Biochemist: The target is a RanBP2-type domain-containing protein from Pseudomonadota. Its surface mixes oily side chains with charged and polar ones, so how does a minibinder cover the former without stranding the latter away from water?

Target sequence: MKKLYIANDLIEARLLDSILKSHGLSSVVRNESLQGGIGELPYVEIWPEIWIKNLNDWDAAKELLSGFTKINPEEDWKCSNCQETNPGSFQTCWSCSASIDFQLSD

Starting binder: HSLMELERRIREIMREMGFSEEIVEIFMLAFSLAFRRRRAEMPGESEEESAKYALMSALFFMALFFPQELVEELGRRLYRAYKAWERARRQ

Structural biologist: We can compare each mutant with the incumbent, the best design so far. All structures and binding changes here are computed predictions, not observations.

Biochemist: What does E72N do?

Structural biologist: Binder E72, in helix 4, rests against target F90 and Q91 and hydrogen-bonds to the Q91 and T92 backbone and the T92 side chain. The mutant ranks worse. It has no reliable pose, but asparagine is plausibly too short to keep that network.

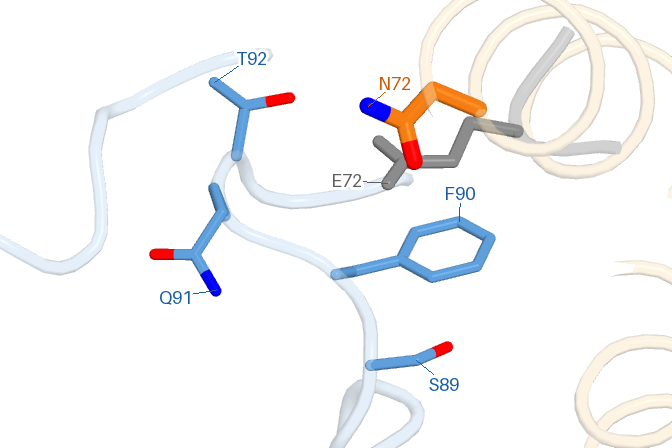
Binder substitution E72N near target S89, F90, Q91 and T92, with the old side chain gray, the new one orange and target residues blue. Only one of the repeated predictions is pictured each time, with dashes for its possible hydrogen bonds; the description keeps to bonds found in a majority of the models.

Biochemist: And Y79F, in the same helix?

Structural biologist: Y79 lies against target E84, W94 and S95, hydrogen-bonding to E84. Predicted binding is about the same. Phenylalanine keeps the packing without the hydrogen bond, suggesting that the hydroxyl adds little.

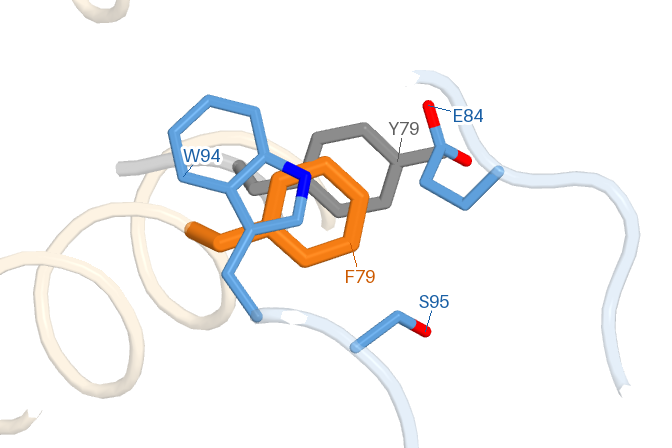
Y79F beside target E84, W94 and S95.

Biochemist: What about L59K?

Structural biologist: L59, in helix 3, touches target F90 and W94. This mutant is predicted to bind far more weakly. Its placement is uncertain, though burying a charge against those rings is probably costly.

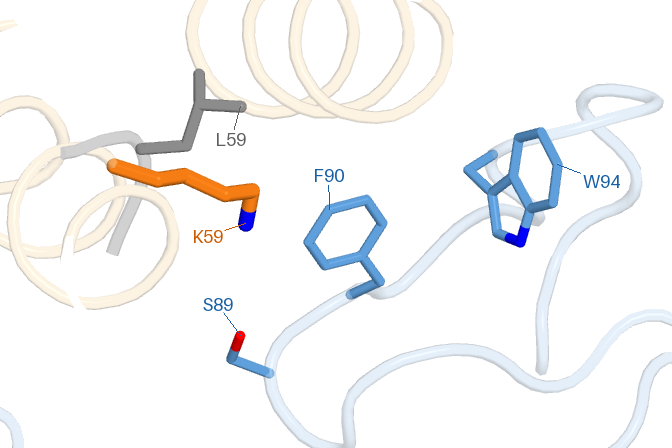
L59K with target S89, F90 and W94.

Biochemist: Next door, F60L?

Structural biologist: F60 contacts target G67. The ranking hardly moves. Leucine meets target P87, G88 and S89 instead, perhaps an even trade. The starting design remains the incumbent.

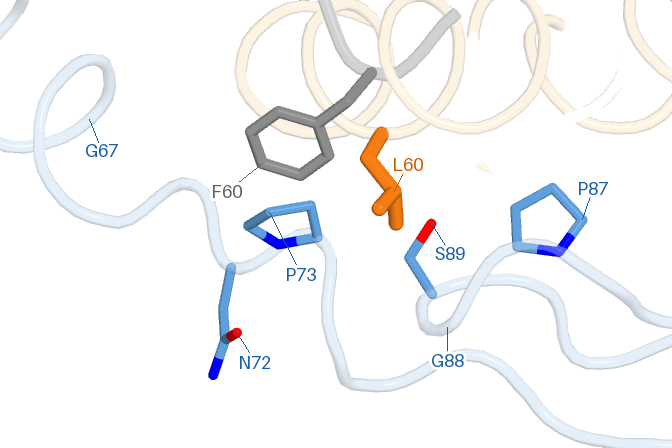
F60L among target G67, N72, P73, P87, G88 and S89.

Biochemist: How do M56R and L64K fare together?

Structural biologist: Both are in helix 3. M56 touches target D76, T85, P87 and W94, while binder L64 touches target I19 and makes a backbone hydrogen bond to H23. The pair ranks better and becomes the incumbent.

R56 keeps those neighbors, adds target N86 and forms a salt bridge with D76; K64 forms one with target E12. The pose shifts: in helix 2, binder A30 moves from target L15 to I11, and binder R37 loses its bridge to target E12. Charge pairing may explain the gain, but neither substitution can take the credit alone.

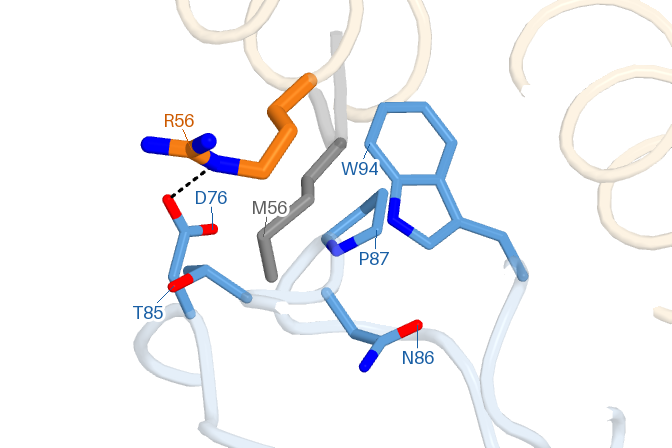
M56R with target D76, T85, N86, P87 and W94.

Biochemist: On that background, F61T?

Structural biologist: In the shifted pose, F61 of helix 3 sits against target D9 and I11. The mutant is predicted to bind more tightly and is carried forward. Threonine only grazes target I11, E12 and L15, while binder I23 and M62 gain contact with L15. Removing a bulky ring may let the neighbors settle closer.

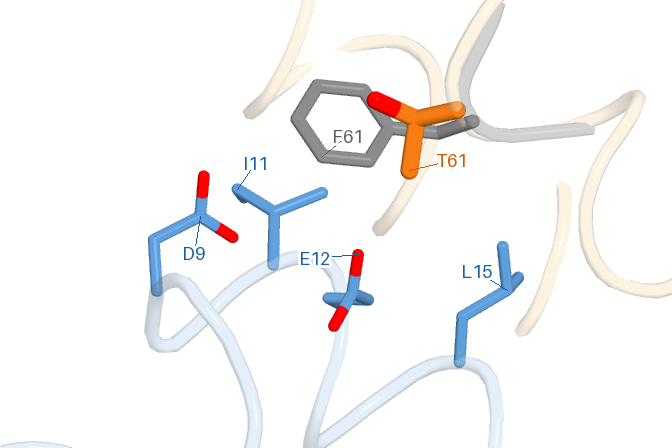
F61T near target D9, I11, E12 and L15.

Biochemist: What happens with F65L?

Structural biologist: Binder F65, at the end of helix 3, nestles among target E12, L15, L16, I19 and F68. Leucine ranks worse. It misses I19, and binder K64 loses its salt bridge, so the smaller side chain seems to fill this site less well.

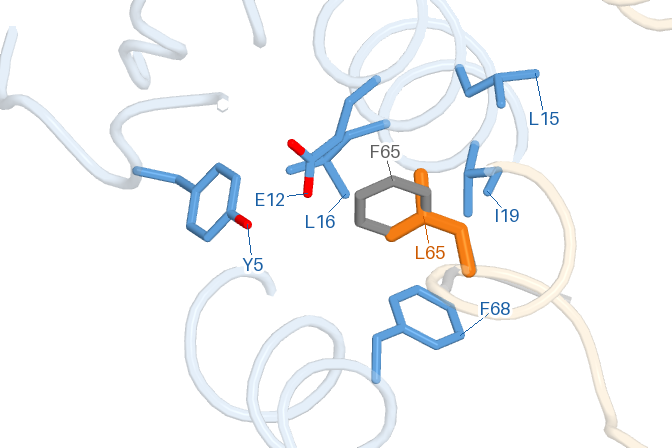
F65L among target Y5, E12, L15, L16, I19 and F68.

Biochemist: And I26N with G44E?

Structural biologist: I26, in helix 2, leans on target R14 and L15; the binder's loop residue G44 has no lasting contact. Predicted binding weakens. N26 still touches target R14 and hydrogen-bonds to its backbone and to S18, but leaves L15, while binder E44 finds no stable partner. Lost hydrophobic packing is a likely cause, although the substitutions aren't separated.

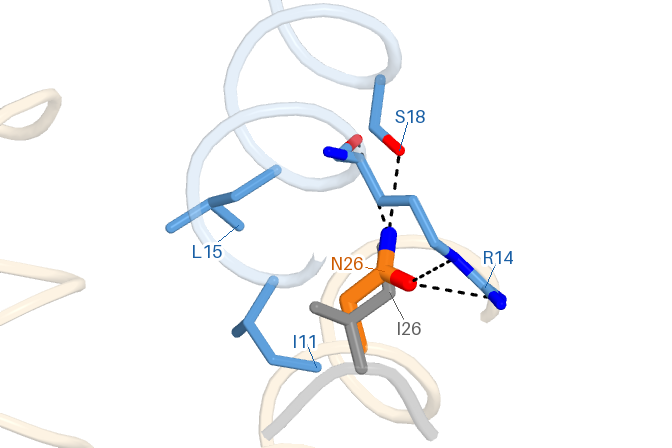
I26N beside target I11, R14, L15 and S18.

Biochemist: What about R56M with F66Y?

Structural biologist: R56 bridges to target D76 and lies along T85, N86, P87 and W94. Binder F66, in a loop, covers target L15 and I19. The mutant ranks about level, so the incumbent stays. Methionine gives up the bridge and N86, while tyrosine keeps the old ring's contacts. That bridge may be dispensable, unless tyrosine offsets its loss.

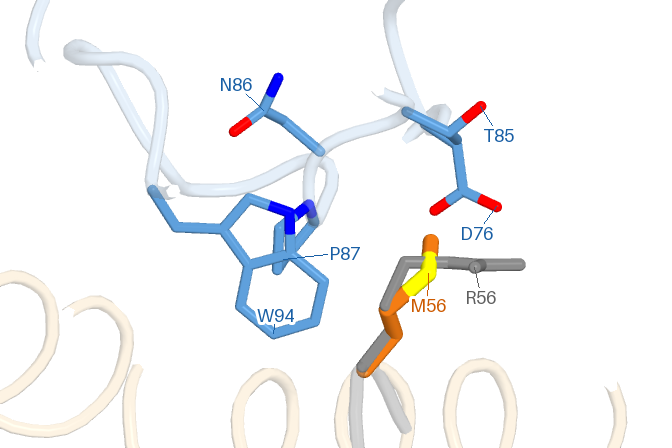
R56M with target D76, T85, N86, P87 and W94.

Biochemist: How does F65H do?

Structural biologist: The phenyl ring touches target E12, L15, L16, I19 and F68. With histidine, the binder is predicted to bind more weakly. It gains target Y5 and a hydrogen bond to E12 but loses I19. A polar ring apparently suits this largely oily patch less well.

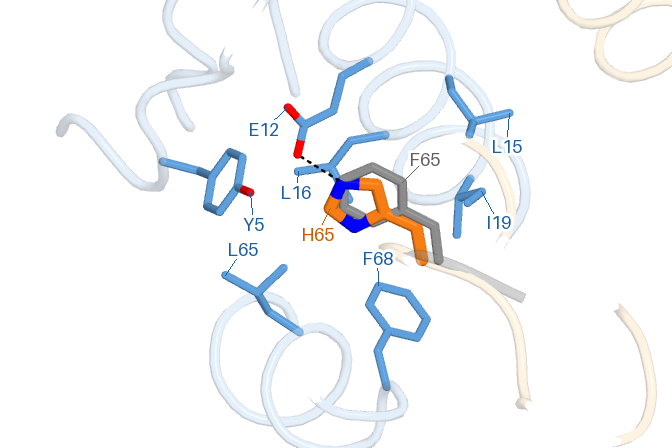
F65H among target Y5, E12, L15, L16, I19, L65 and F68.

Biochemist: And F65R combined with Y79F?

Structural biologist: F65 occupies that same patch, and Y79 meets target E84, W94 and S95. This one ranks far worse. R65 bridges to target E12, touches L15 and hydrogen-bonds to the F68 backbone, but abandons L16 and I19. Binder K64 loses its bridge, and F79 lacks the hydrogen bond to target E84. Since Y79F alone is neutral in the starting design, I suspect the charge at position 65.

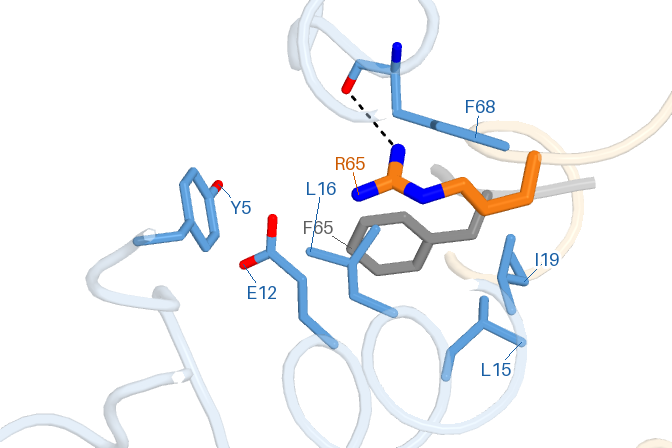
F65R among target Y5, E12, L15, L16, I19 and F68.

Biochemist: What does A30V do?

Structural biologist: A30, in helix 2, sits against target I11. Predicted binding is far weaker. Valine touches the same residue, so the contacts don't explain it; perhaps there is no room for a branched side chain.

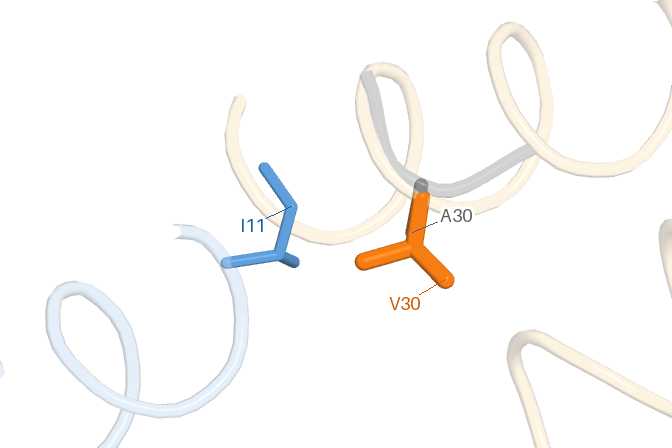
A30V beside target I11.

Biochemist: And L59I?

Structural biologist: L59 now contacts target P87, F90 and W94. Isoleucine ranks worse. It has the same partners, so the cause may be shape, with branching nearer the backbone fitting the site or the helix less comfortably.

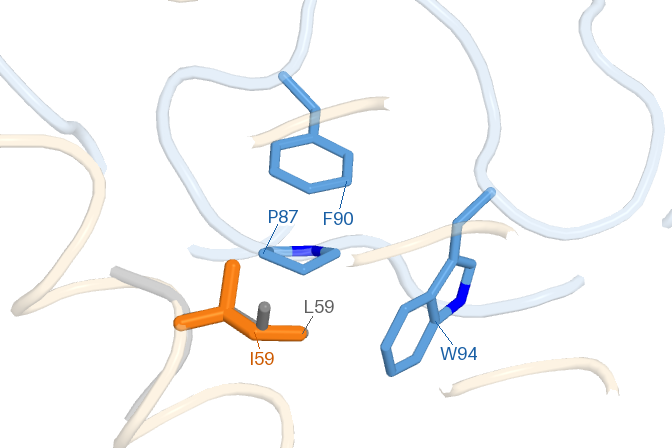
L59I with target P87, F90 and W94.

Biochemist: What about K64R?

Structural biologist: K64 pairs with target E12. The ranking is essentially unchanged, and lysine stays. Arginine preserves the salt bridge, which suggests that either positive side chain serves.

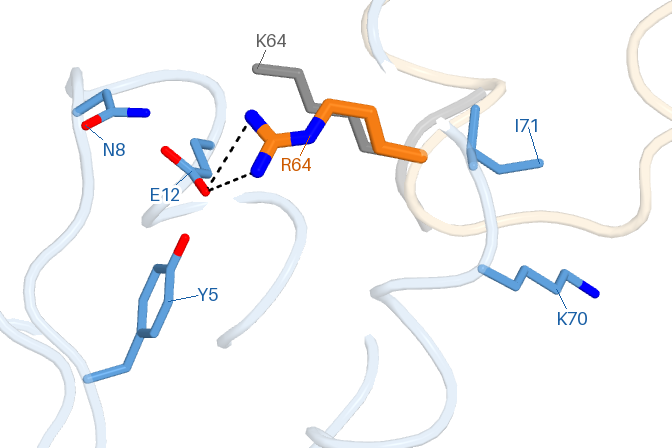
K64R near target Y5, N8, E12, K70 and I71.

Biochemist: How about F60R?

Structural biologist: In the incumbent, F60 rests on target E74, G88 and S89. The mutant is predicted to bind more tightly and takes over as incumbent. R60 hydrogen-bonds to the target's E74 backbone, bridges to D76 and lies against P87 and G88. Arginine probably complements this acidic loop in a way that phenylalanine and leucine cannot.

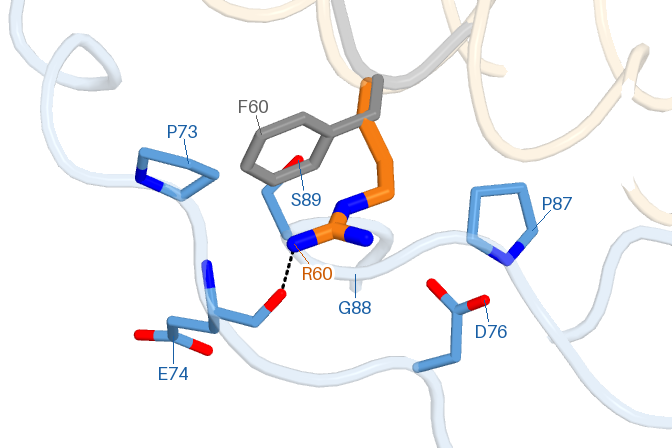
F60R with target P73, E74, D76, P87, G88 and S89.

Biochemist: With R60 in place, what does F65L do?

Structural biologist: F65 still contacts target E12, L15, L16, I19 and F68. Leucine again ranks worse. It loses E12 and I19, and binder K64's bridge disappears, consistent with an underfilled site.

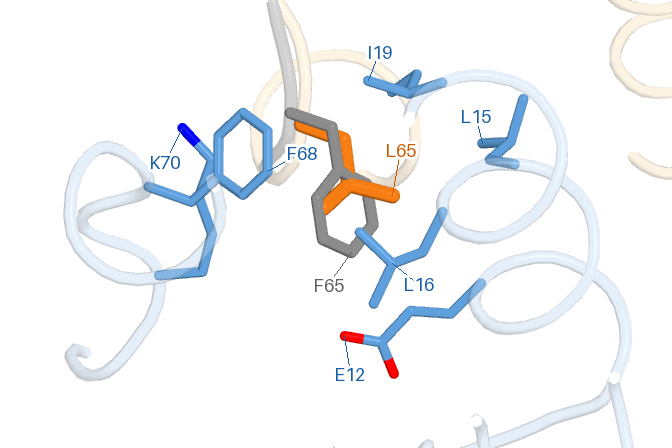
F65L among target E12, L15, L16, I19, F68 and K70.

Biochemist: And F66H?

Structural biologist: F66 covers target L15 and I19. The prediction is weaker binding. Histidine keeps those neighbors, so contacts alone give no answer, but it is smaller and more polar than phenylalanine or tyrosine and may shield them less well.

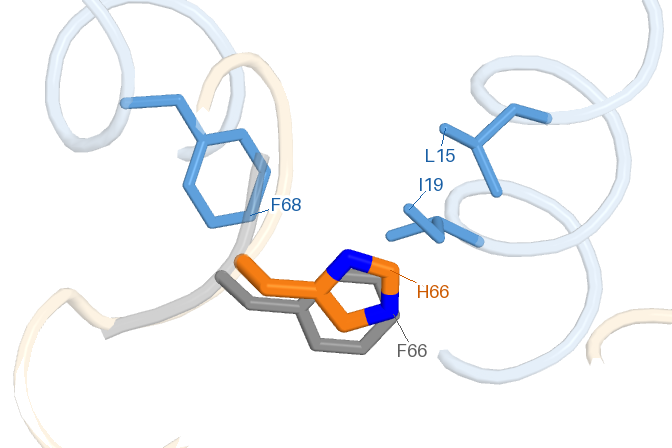
F66H near target L15, I19 and F68.

Biochemist: What about E41A?

Structural biologist: E41, in helix 2, has no persistent contact with the target. The mutant ranks about the same and isn't kept. Alanine makes none either, presumably why little changes.

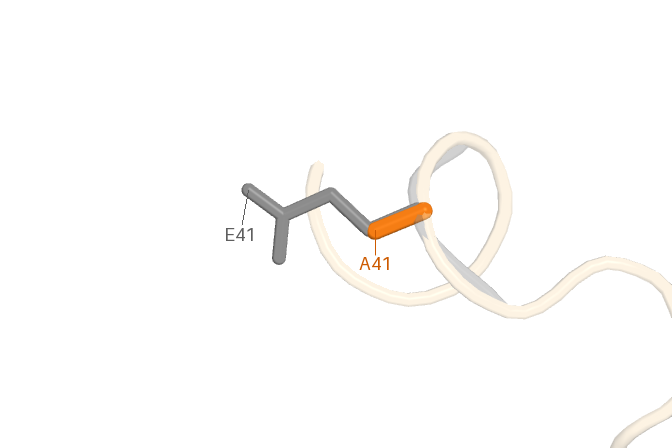
E41A, with no target residue near enough to be drawn.

Biochemist: And M42R?

Structural biologist: M42 sits in a binder loop without a regular target partner. Predicted binding holds steady, and the incumbent stays. Arginine also fails to engage, so this position seems to lie outside the interface.

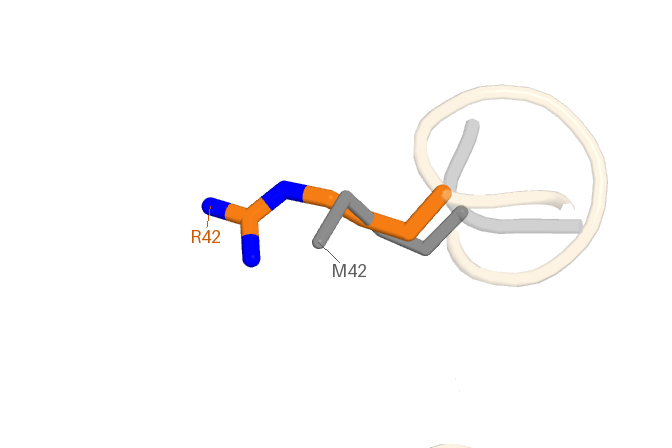
M42R, with no target residue close enough to show.

Biochemist: Which design comes out best overall?

Structural biologist: The one carrying M56R, F60R, F61T and K64 in place of L64. It ranks far better than the start, and its interface is predicted with confidence.

Its sequence: HSLMELERRIREIMREMGFSEEIVEIFMLAFSLAFRRRRAEMPGESEEESAKYALRSALRTMAKFFPQELVEELGRRLYRAYKAWERARRQ

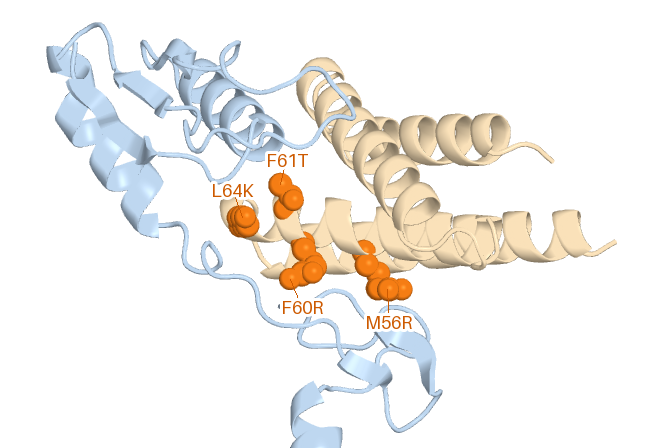
The whole final complex, with the target pale blue, the binder pale orange and side chains that differ from the start as orange spheres.

Biochemist: So what does this target want from a binder?

Structural biologist: The predictions favor well-fitted hydrophobic side chains with polar partners around them. On the target helix bearing I11, L15 and I19, that means phenylalanine at binder position 65, phenylalanine or probably tyrosine at 66, a small alanine at 30, threonine rather than phenylalanine at 61, and probably isoleucine at 26. Around target F90 and W94, they favor leucine at binder position 59 and glutamate at 72 to reach target Q91 and T92, and accept tyrosine or phenylalanine at 79.

Positive charge is favored facing target acids: arginine at binder position 60 for D76 and, less certainly, arginine at 56 for the same acid and lysine or arginine at 64 for E12. The predictions argue against charge at 59 or 65, histidine at 65 or 66, leucine at 65, and branching near the backbone at 30 or 59. A new hydrogen bond does not appear to repay lost hydrophobic packing here.